Editing a nanobody against a bacterial OB-fold protein

The target is an OB-fold domain-containing protein from Bacteriovoracales, possibly just one domain of it: MNKLFLTTLIFILTSCGSSKTFLGQKQGSVYSSTILKRNPSDGAEVALKARIHKKLKNNYYLVQDQEGMILVRIPEKLFGLDTDYNYQTLFLLKGETDNESKHFYVEIEELEVIKP

The starting nanobody, numbered sequentially along its chain, is: QVQLVESGGGLVQAGDSLRLSCAASGRTSSIYAVAWFRQAPGKEREFVAAISWSGGSTYYADSVRGRFTISKDNAKNTVNLRMNSLKSEDTAIYYCAAMLDDVGIGSDLERIADYWGQGTQVTVSS

In silico complex, binder last:
């Protein structure tokens, strides 16, 4: 119990120190893939911690956390030219839920590599 | 790799029934689900029905619910679509597709699909 809360707090503090640009500050809650899929909302600001499992067409990705997989879209520009990642890289993915066509996914607006 | 071959299409009258089959071969143990899609002339391809490979869970588009039944023959690695009470609006090329990843029913299965069959024409005359 305490290990999970301490780990979550450490990640939050680490994330806060990494960004210099705030265009339309958005604060999303961090959710698991399971919770997002069970409550497929439209237009909610969310975050999840996940690894990239597979790249799909048109900048869609399957991402995986400890609970399962979820579909996201990551615009190419969000990967900086210096972003070095692999299938083991853990990301904090922030974006907006899309369920307008009942094909749920998260449109990613920001990503950040989470260091151990 | 997975190969998918559709069969059973043809010309039928409105009100008739038709059975499509999707035979899977190759590394079929890697399949999570199979889905049927259809594309009418001048329209976007649309989801019809899906079945999980191991559990047999099914999901249907609203336009076909109650008329179409998707099922899997485990011995033959074949997914069938039985189409009852056919309407002219059901005229389309029908495609089967295989998904290798478990992303859940609410996801965009067309975007996730890893393998596609060649399609089989269904024409429903009035």
């Amino acid at each position: 119990m305490n290990k999970l809360f301490l780990t979550t707090l450490i990640f939050i503090l680490t994330s806060c120190g990494s960004s210099k640009t705030f265009l339309g500050q958005k604060q999303g809650s961090v959710y698991s893939s399971t919770i997002l899929k069970r409550n497929p909302s439209d237009g909610a600001e969310v975050a999840l911690k996940a690894r990239i499992h597979k790249k799909l067409k048109n900048n869609y990705y399957l991402v995986q956390d400890q609970e399962g997989m979820i579909l996201v879209r990551i615009p190419e520009k969000l990967f900086g030219l210096d972003t070095d990642y692999n299938y083991q890289t853990l990301f904090l993915l922030k974006g907006e839920t899309d369920n307008e066509s009942k094909h749920f996914y998260v449109e990613i607006e920001e990503l950040e590599v989470i260091k151990p | 790799q997975v190969q998918l071959v559709e069969s059973g299409g043809g010309l039928v009258q409105a009100g008739d029934s038709l059975r499509l089959s999707c035979a899977a071969s190759g590394r079929t143990s890697s399949i999570y689900a199979v889905a049927w899609f259809r594309q009418a002339p001048g329209k976007e391809r649309e989801f019809v029905a899906a079945i999980s490979w191991s559990g047999g869970s099914t999901y249907y588009a609203d336009s076909v619910r109650g008329r179409f039944t998707i099922s899997k023959d485990n011995a033959k690695n074949t997914v069938n679509l039985r189409m009852n009470s056919l309407k002219s609006e059901d005229t389309a090329i029908y495609y089967c597709a295989a998904m290798l990843d478990d992303v859940g029913i609410g996801s965009d299965l067309e975007r996730i699909a890893d393998y596609w069959g060649q399609g089989t024409q269904v024409t429903v005359s009035s």

The structures and binding outcomes described here are computed predictions, not laboratory results.

1. What does V103W do to the starting design, which serves as the parent? Val103, in the binder's CDR3 loop, rests against Leu62 and Met69 on the target's strands. The mutant is predicted to bind far worse. The model cannot place it reliably, so its new contacts are unknown. A large, rigid indole ring may be hard to fit where the compact valine sat.

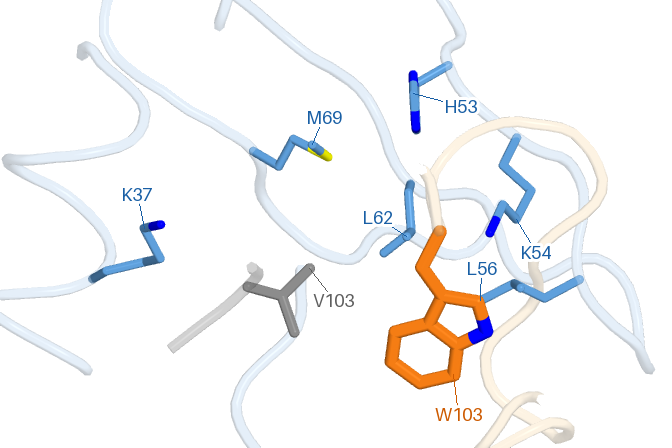
V103W laid onto the parent's pose near target Lys37, Leu62 and Met69, with the old side chain gray, the new one orange and the target's residues blue. Dashes in these pictures mark polar contacts in a single prediction; the description keeps to bonds found in a majority of the models.

2. How does the binder respond to D108A? Asp108, also in CDR3, lies against His103 in a target loop. Predicted binding is worse, and no dependable pose emerges. Alanine is shorter and its side chain cannot form hydrogen bonds, so this spot may prefer a polar group that reaches the loop.

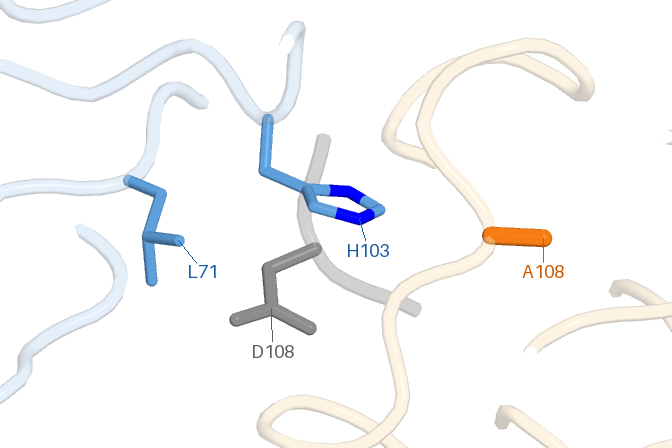
D108A overlaid on the parent's pose, with target Leu71 and His103.

3. What happens with G106V? Gly106 in CDR3 only brushes the target loop of Lys102, His103 and Phe104. This mutant is predicted to bind much worse, with its placement uncertain. Such faint contacts do not explain the loss, though a valine, branched next to the backbone, could alter how the parent's CDR3 bends.

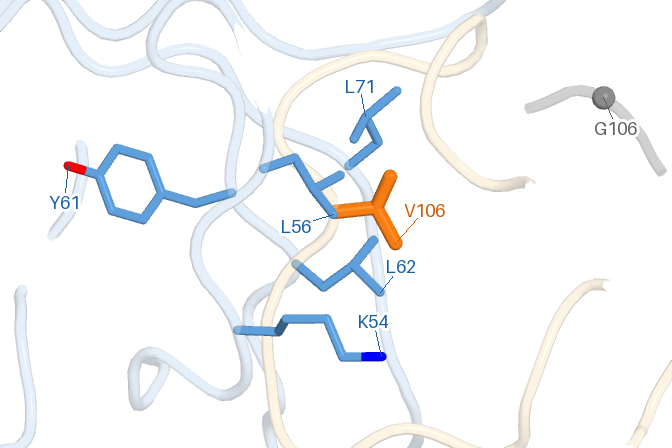
G106V set onto the parent's pose, with target residues including Leu56, Leu62 and Leu71.

4. What is the effect of D101V? The binder's Asp101, in CDR3, hydrogen-bonds to target His53, forms a salt bridge with Lys54 and sits against Leu62 and Met69. The prediction is for far worse binding, without a trustworthy pose. Valine can offer nonpolar contact but neither polar interaction, which suggests that the carboxylate helps anchor the loop.

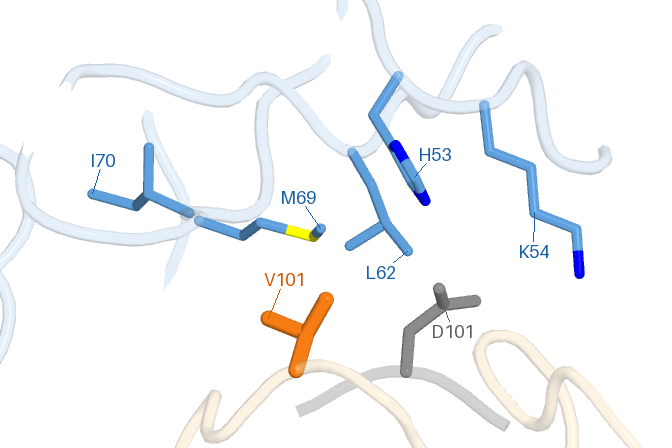
D101V with target His53, Lys54, Leu62 and Met69.

5. How does V103L fare? The parent's Val103 contacts target Leu62 and Met69, and leucine keeps its nonpolar character while adding a carbon and moving the branch outward. The mutant is predicted to bind far worse, and its position on the target is unresolved. Hydrophobicity alone seems insufficient here, and the shape of the side chain may matter.

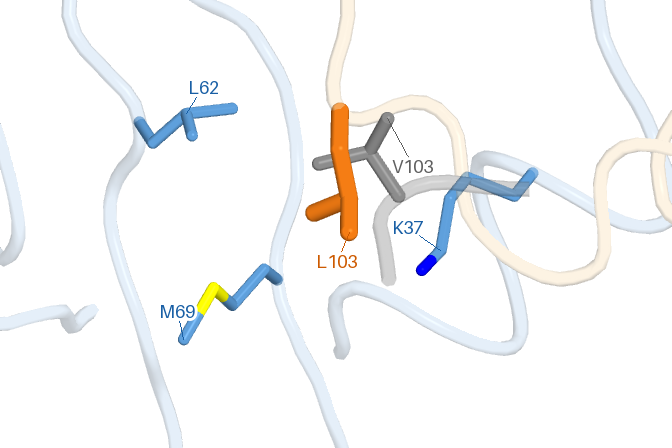
V103L beside target Lys37, Leu62 and Met69.

6. What follows from I112K? Ile112, toward the end of the binder's CDR3, leans on target Leu62. Binding is predicted to be much worse, and the model settles on no reliable arrangement. Lysine brings a positive charge to a nonpolar contact, close to the target's own Lys54, and either mismatch could be costly.

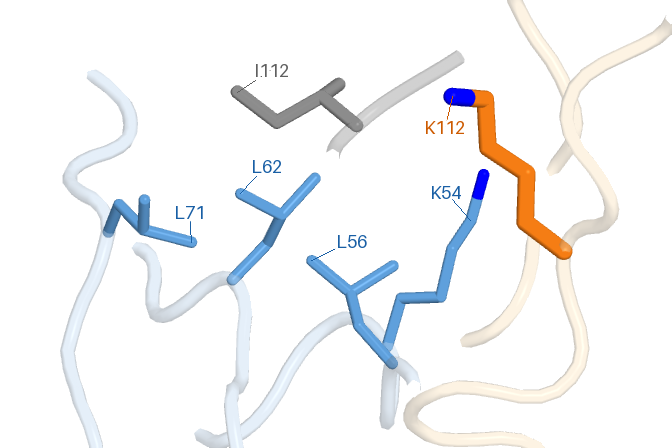
I112K placed on the parent's pose, with target Lys54, Leu56, Leu62 and Leu71.

7. What about I112W? The same contact between binder Ile112 and target Leu62 now receives a large aromatic side chain. This mutant is also predicted to bind far worse, with no credible pose. Since tryptophan is uncharged, charge cannot be the whole story at this position. A broad, flat ring may fit poorly against the leucine.

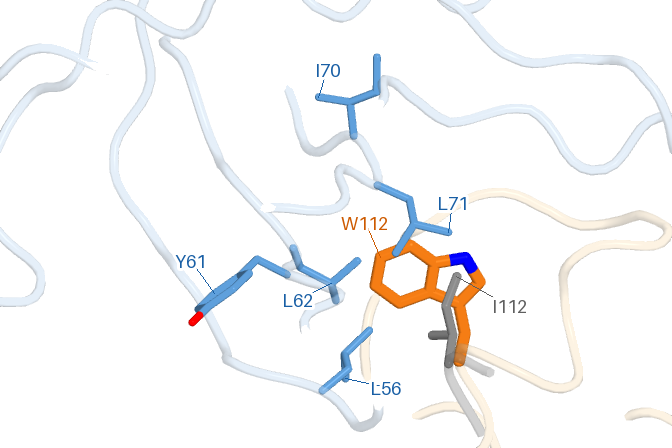
I112W superimposed on the parent's pose near target Leu56, Leu62 and Leu71.

8. How does S107R affect the binder? Ser107 in CDR3 makes only glancing contact with target His103. Much worse binding is predicted, and the new contacts cannot be established. The old contact says little about why, but a long, positive arginine may be unwelcome beside a target loop that already carries Lys102.

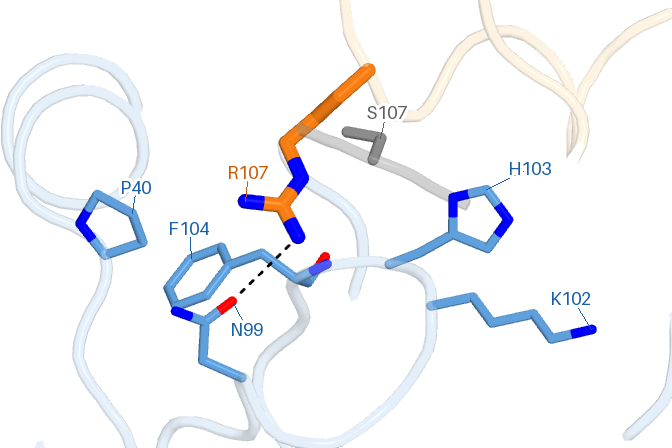
S107R with target residues including Lys102, His103 and Phe104.

9. What do D102E, R111W, I112V and D114N do together? In the parent's CDR3, Asp102 grazes target Met69, Arg111 lies against Tyr60, Ile112 meets Leu62, and Asp114 forms a salt bridge with Lys54. The combination is predicted to bind far worse and has no reliable pose. Asparagine lacks the charge for that salt bridge, and valine has less reach than isoleucine, but the loss cannot be assigned to any one edit.

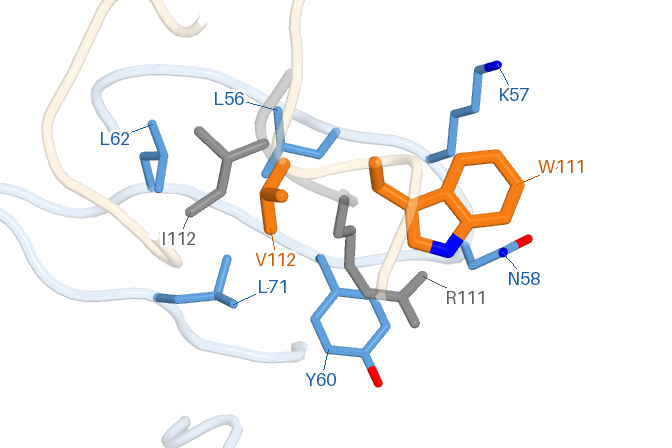
R111W and I112V laid onto the parent's pose, with target Leu56, Tyr60, Leu62 and Leu71.

10. What does D102S do by itself? The binder's Asp102 has just a marginal contact with target Met69. The mutant is predicted to bind much worse, and the model cannot locate it with confidence. The contacts leave this unexplained. Aspartate might help to shape CDR3, or its negative charge might suit a target surface with several lysines.

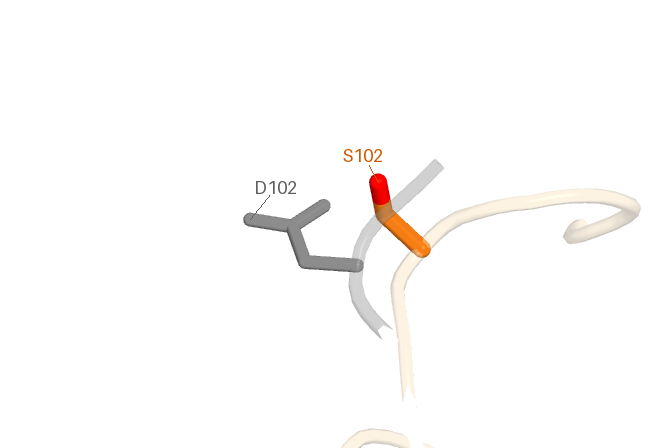
D102S on the parent's pose, with no target residue near enough to be drawn.

11. Where does G106R lead? The binder's Gly106 skims target Lys102, His103 and Phe104, and the edit gives it a long, positively charged side chain. Predicted binding is far worse, with no firm placement. Repulsion from Lys102 is conceivable, but neutral valine also fared poorly here, so an effect on the shape of this parent's loop is just as plausible.

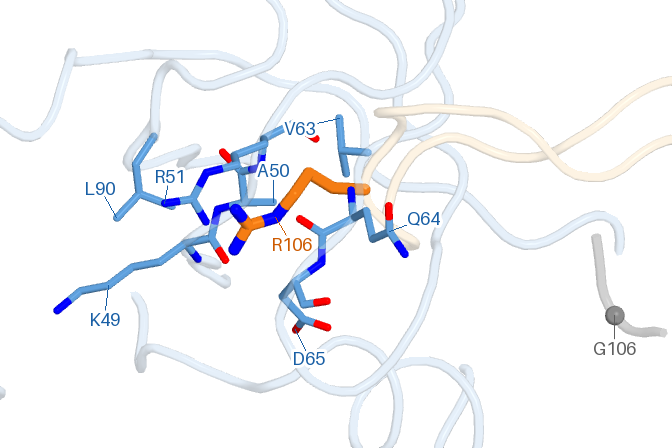
G106R overlaid on the parent's pose, with target residues including Lys49, Arg51 and Asp65.

12. What comes of combining D101S, D102S, V103I and G106D? The binder's Asp101 bonds with target His53 and Lys54 and, like Val103, rests on Leu62 and Met69. Asp102 lightly touches Met69, and Gly106 lightly touches the loop from Lys102 to Phe104. This mutant is predicted to bind far worse, and its pose is uncertain. D102S was damaging alone, and Ser101 cannot form a salt bridge, so little can be concluded about Ile103 or Asp106.

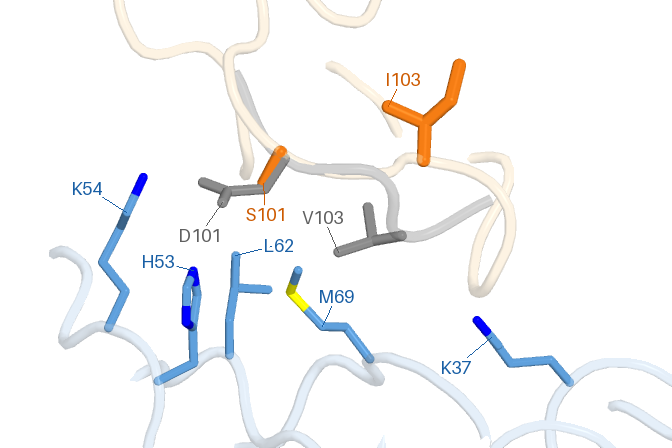
D101S and V103I set onto the parent's pose, with target His53, Lys54, Leu62 and Met69.

13. How does I112M compare with the parent? The binder's Ile112 sits against target Leu62, and methionine is similarly sized and nonpolar, but unbranched and more flexible. The model predicts much worse binding and gives no dependable pose. Taken with lysine and tryptophan, this suggests that the contact depends on isoleucine's particular shape.

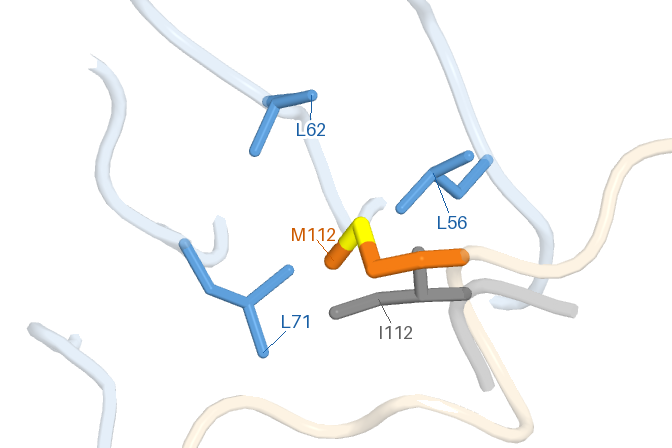
I112M beside target Leu56, Leu62 and Leu71.

14. What do G55S, V103E, D108N and R111I do together? The binder's Gly55, in CDR2, has no lasting contact with the target. Val103 rests on target Leu62 and Met69, Asp108 on His103, and Arg111 on Tyr60. The mutant is predicted to bind better and becomes the parent, carrying all these edits forward. Ser55 still makes no steady contact. Glu103 keeps the packing on Leu62 and Met69, adds target Ile70, and hydrogen-bonds through its own backbone to Lys37 in a target helix. Asn108 lies against target Leu71 and His103 and hydrogen-bonds to the backbone of Phe104. Ile111 touches target Tyr60, Leu71 and His103, while the unedited Ser107 gains a hydrogen bond to the backbone of target Lys102. Glutamate's unbranched stem may pack where leucine and tryptophan could not, asparagine's amide suits backbone bonding, and isoleucine suits the nonpolar patch around Leu71. No edit is isolated, so the credit belongs to the set.

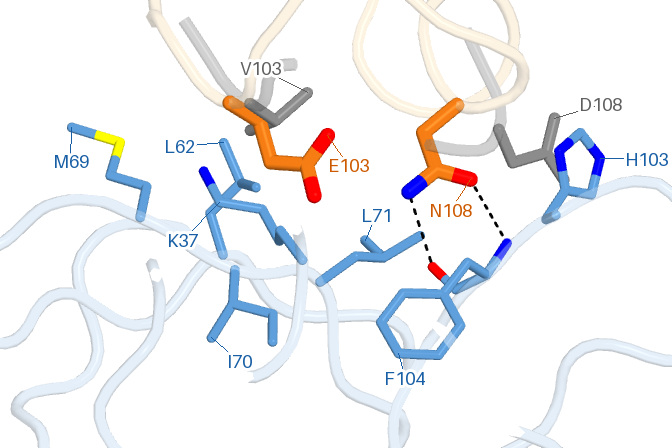
V103E and D108N with target residues including Lys37, Met69, Ile70, Leu71, His103 and Phe104.

15. What does G106Y do in this parent? Here the binder's Gly106 has no steady contact with the target. The mutant is predicted to bind better, and Tyr106 is kept in the new parent. The tyrosine makes no steady target contact either. Instead, the binder's Ile105 comes to rest against target Lys37, while Asn108 loses its packing on His103. The benefit is probably indirect, through the shape of CDR3. Glycine is evidently not essential, although valine and arginine were tried in a different parent, so the comparison is imperfect.

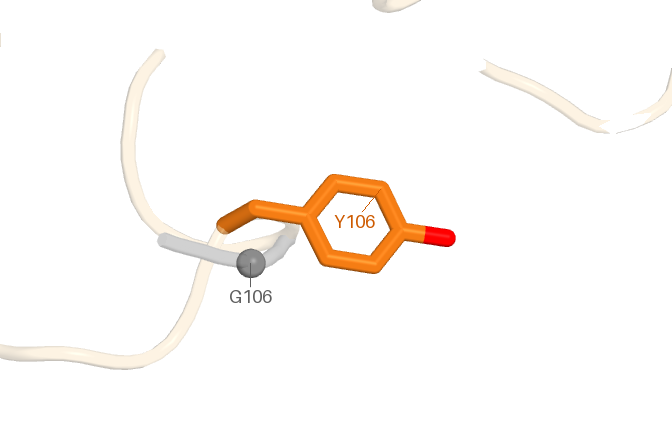
G106Y, with no target residue close enough to be drawn.

16. What is the result of M99S? Met99, near the start of the binder's CDR3, has no persistent contact with the target. Binding is predicted to be better, so this mutant becomes the parent. Ser99 likewise stays clear of the target. Elsewhere, the binder's Glu110 gains a hydrogen bond to target His103, and Glu103 picks up packing on Met69, a contact that seems to come and go. The backbone of Ser107 loses a hydrogen bond to His103. A smaller residue at the loop's base may let it settle differently.

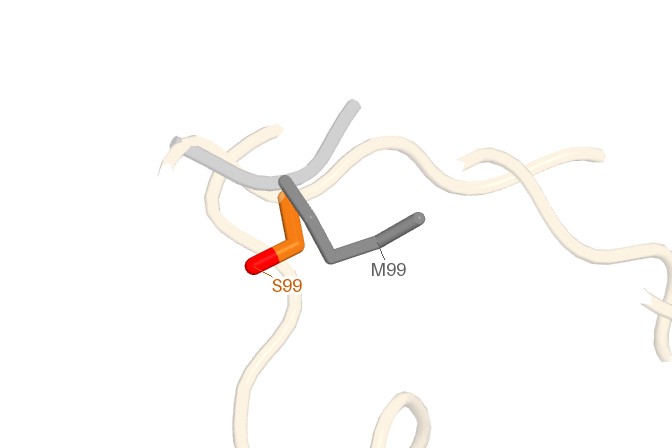
M99S, with no target residue within drawing range.

17. How do D101E, S107R, E110F and I112L fare together? The parent's Asp101 bonds with target His53 and Lys54 and contacts Leu62 and Met69. Ser107 hydrogen-bonds to the backbone of target Lys102. Glu110 forms a salt bridge with Lys102 and both touches and hydrogen-bonds to His103, while Ile112 rests on Leu62 and Leu71. The mutant is predicted to bind far worse, with no reliable pose, and the parent stands. Phenylalanine cannot make Glu110's polar bonds, S107R was damaging alone earlier, and the other edits reshape established contacts. Any of them could contribute.

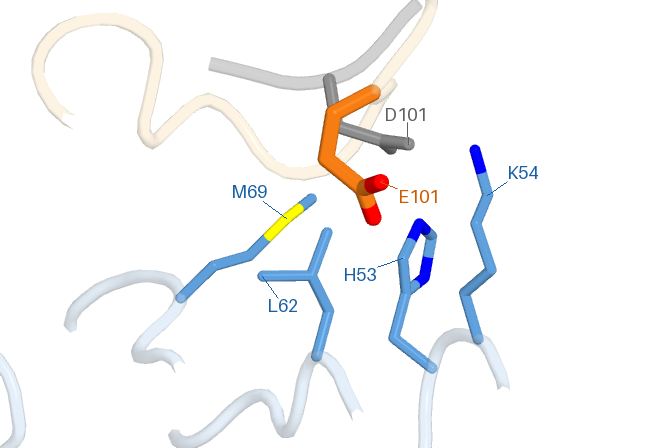
D101E laid onto the parent's pose, with target His53, Lys54, Leu62 and Met69.

The best design overall is mutant 16, carrying G55S, M99S, V103E, G106Y, D108N and R111I. It is predicted to bind far better than the starting design, and its interface is modelled with confidence. Its sequence is: QVQLVESGGGLVQAGDSLRLSCAASGRTSSIYAVAWFRQAPGKEREFVAAISWSSGSTYYADSVRGRFTISKDNAKNTVNLRMNSLKSEDTAIYYCAASLDDEGIYSNLEIIADYWGQGTQVTVSS

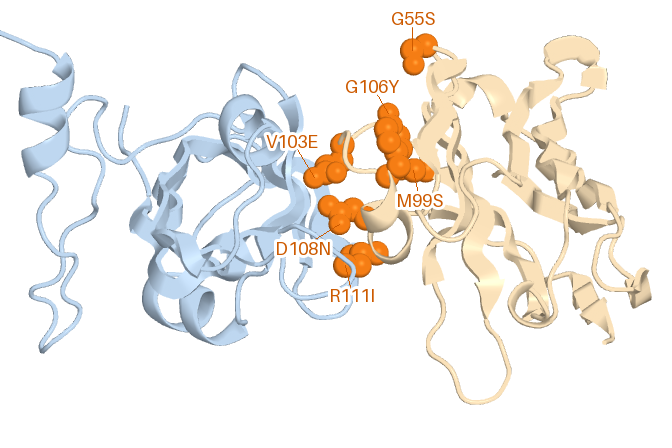
The whole final complex, with the target pale blue, the binder pale orange and the side chains that differ from the start as orange spheres.

What does this target want from a binder? The predictions favor a CDR3 that covers the nonpolar strand surface of Tyr60, Leu62, Met69, Ile70 and Leu71 while pairing acidic side chains with nearby lysines. On the binder, that means aspartate at 101 for target His53 and Lys54, aspartate at 114 for Lys54, and glutamate at 110 for Lys102 and His103. The binder's framework helps hold target Lys102, through a salt bridge from Glu44 and a hydrogen bond from the backbone of Arg45.

For packing, the favored design has isoleucine at 111 and 112 on the strand surface, and at 105 against target Lys37 and Phe104. Its Glu103 lies along Leu62, Met69 and Ile70 and hydrogen-bonds with Lys37 and the backbone of Leu71. Small polar residues, Ser107 and Asn108, engage the backbone of the target's loop. Glu103, Asn108 and Ile111 are supported only as part of a set, whereas Ser99 and Tyr106 each improve predicted binding without steadily touching the target.

The predictions argue against removing the binder's aspartate at 101 or 102, and against replacing Ile112, even with another nonpolar residue. In the starting loop they also disfavor leucine or tryptophan at 103, valine or arginine at 106, arginine at 107 and alanine at 108.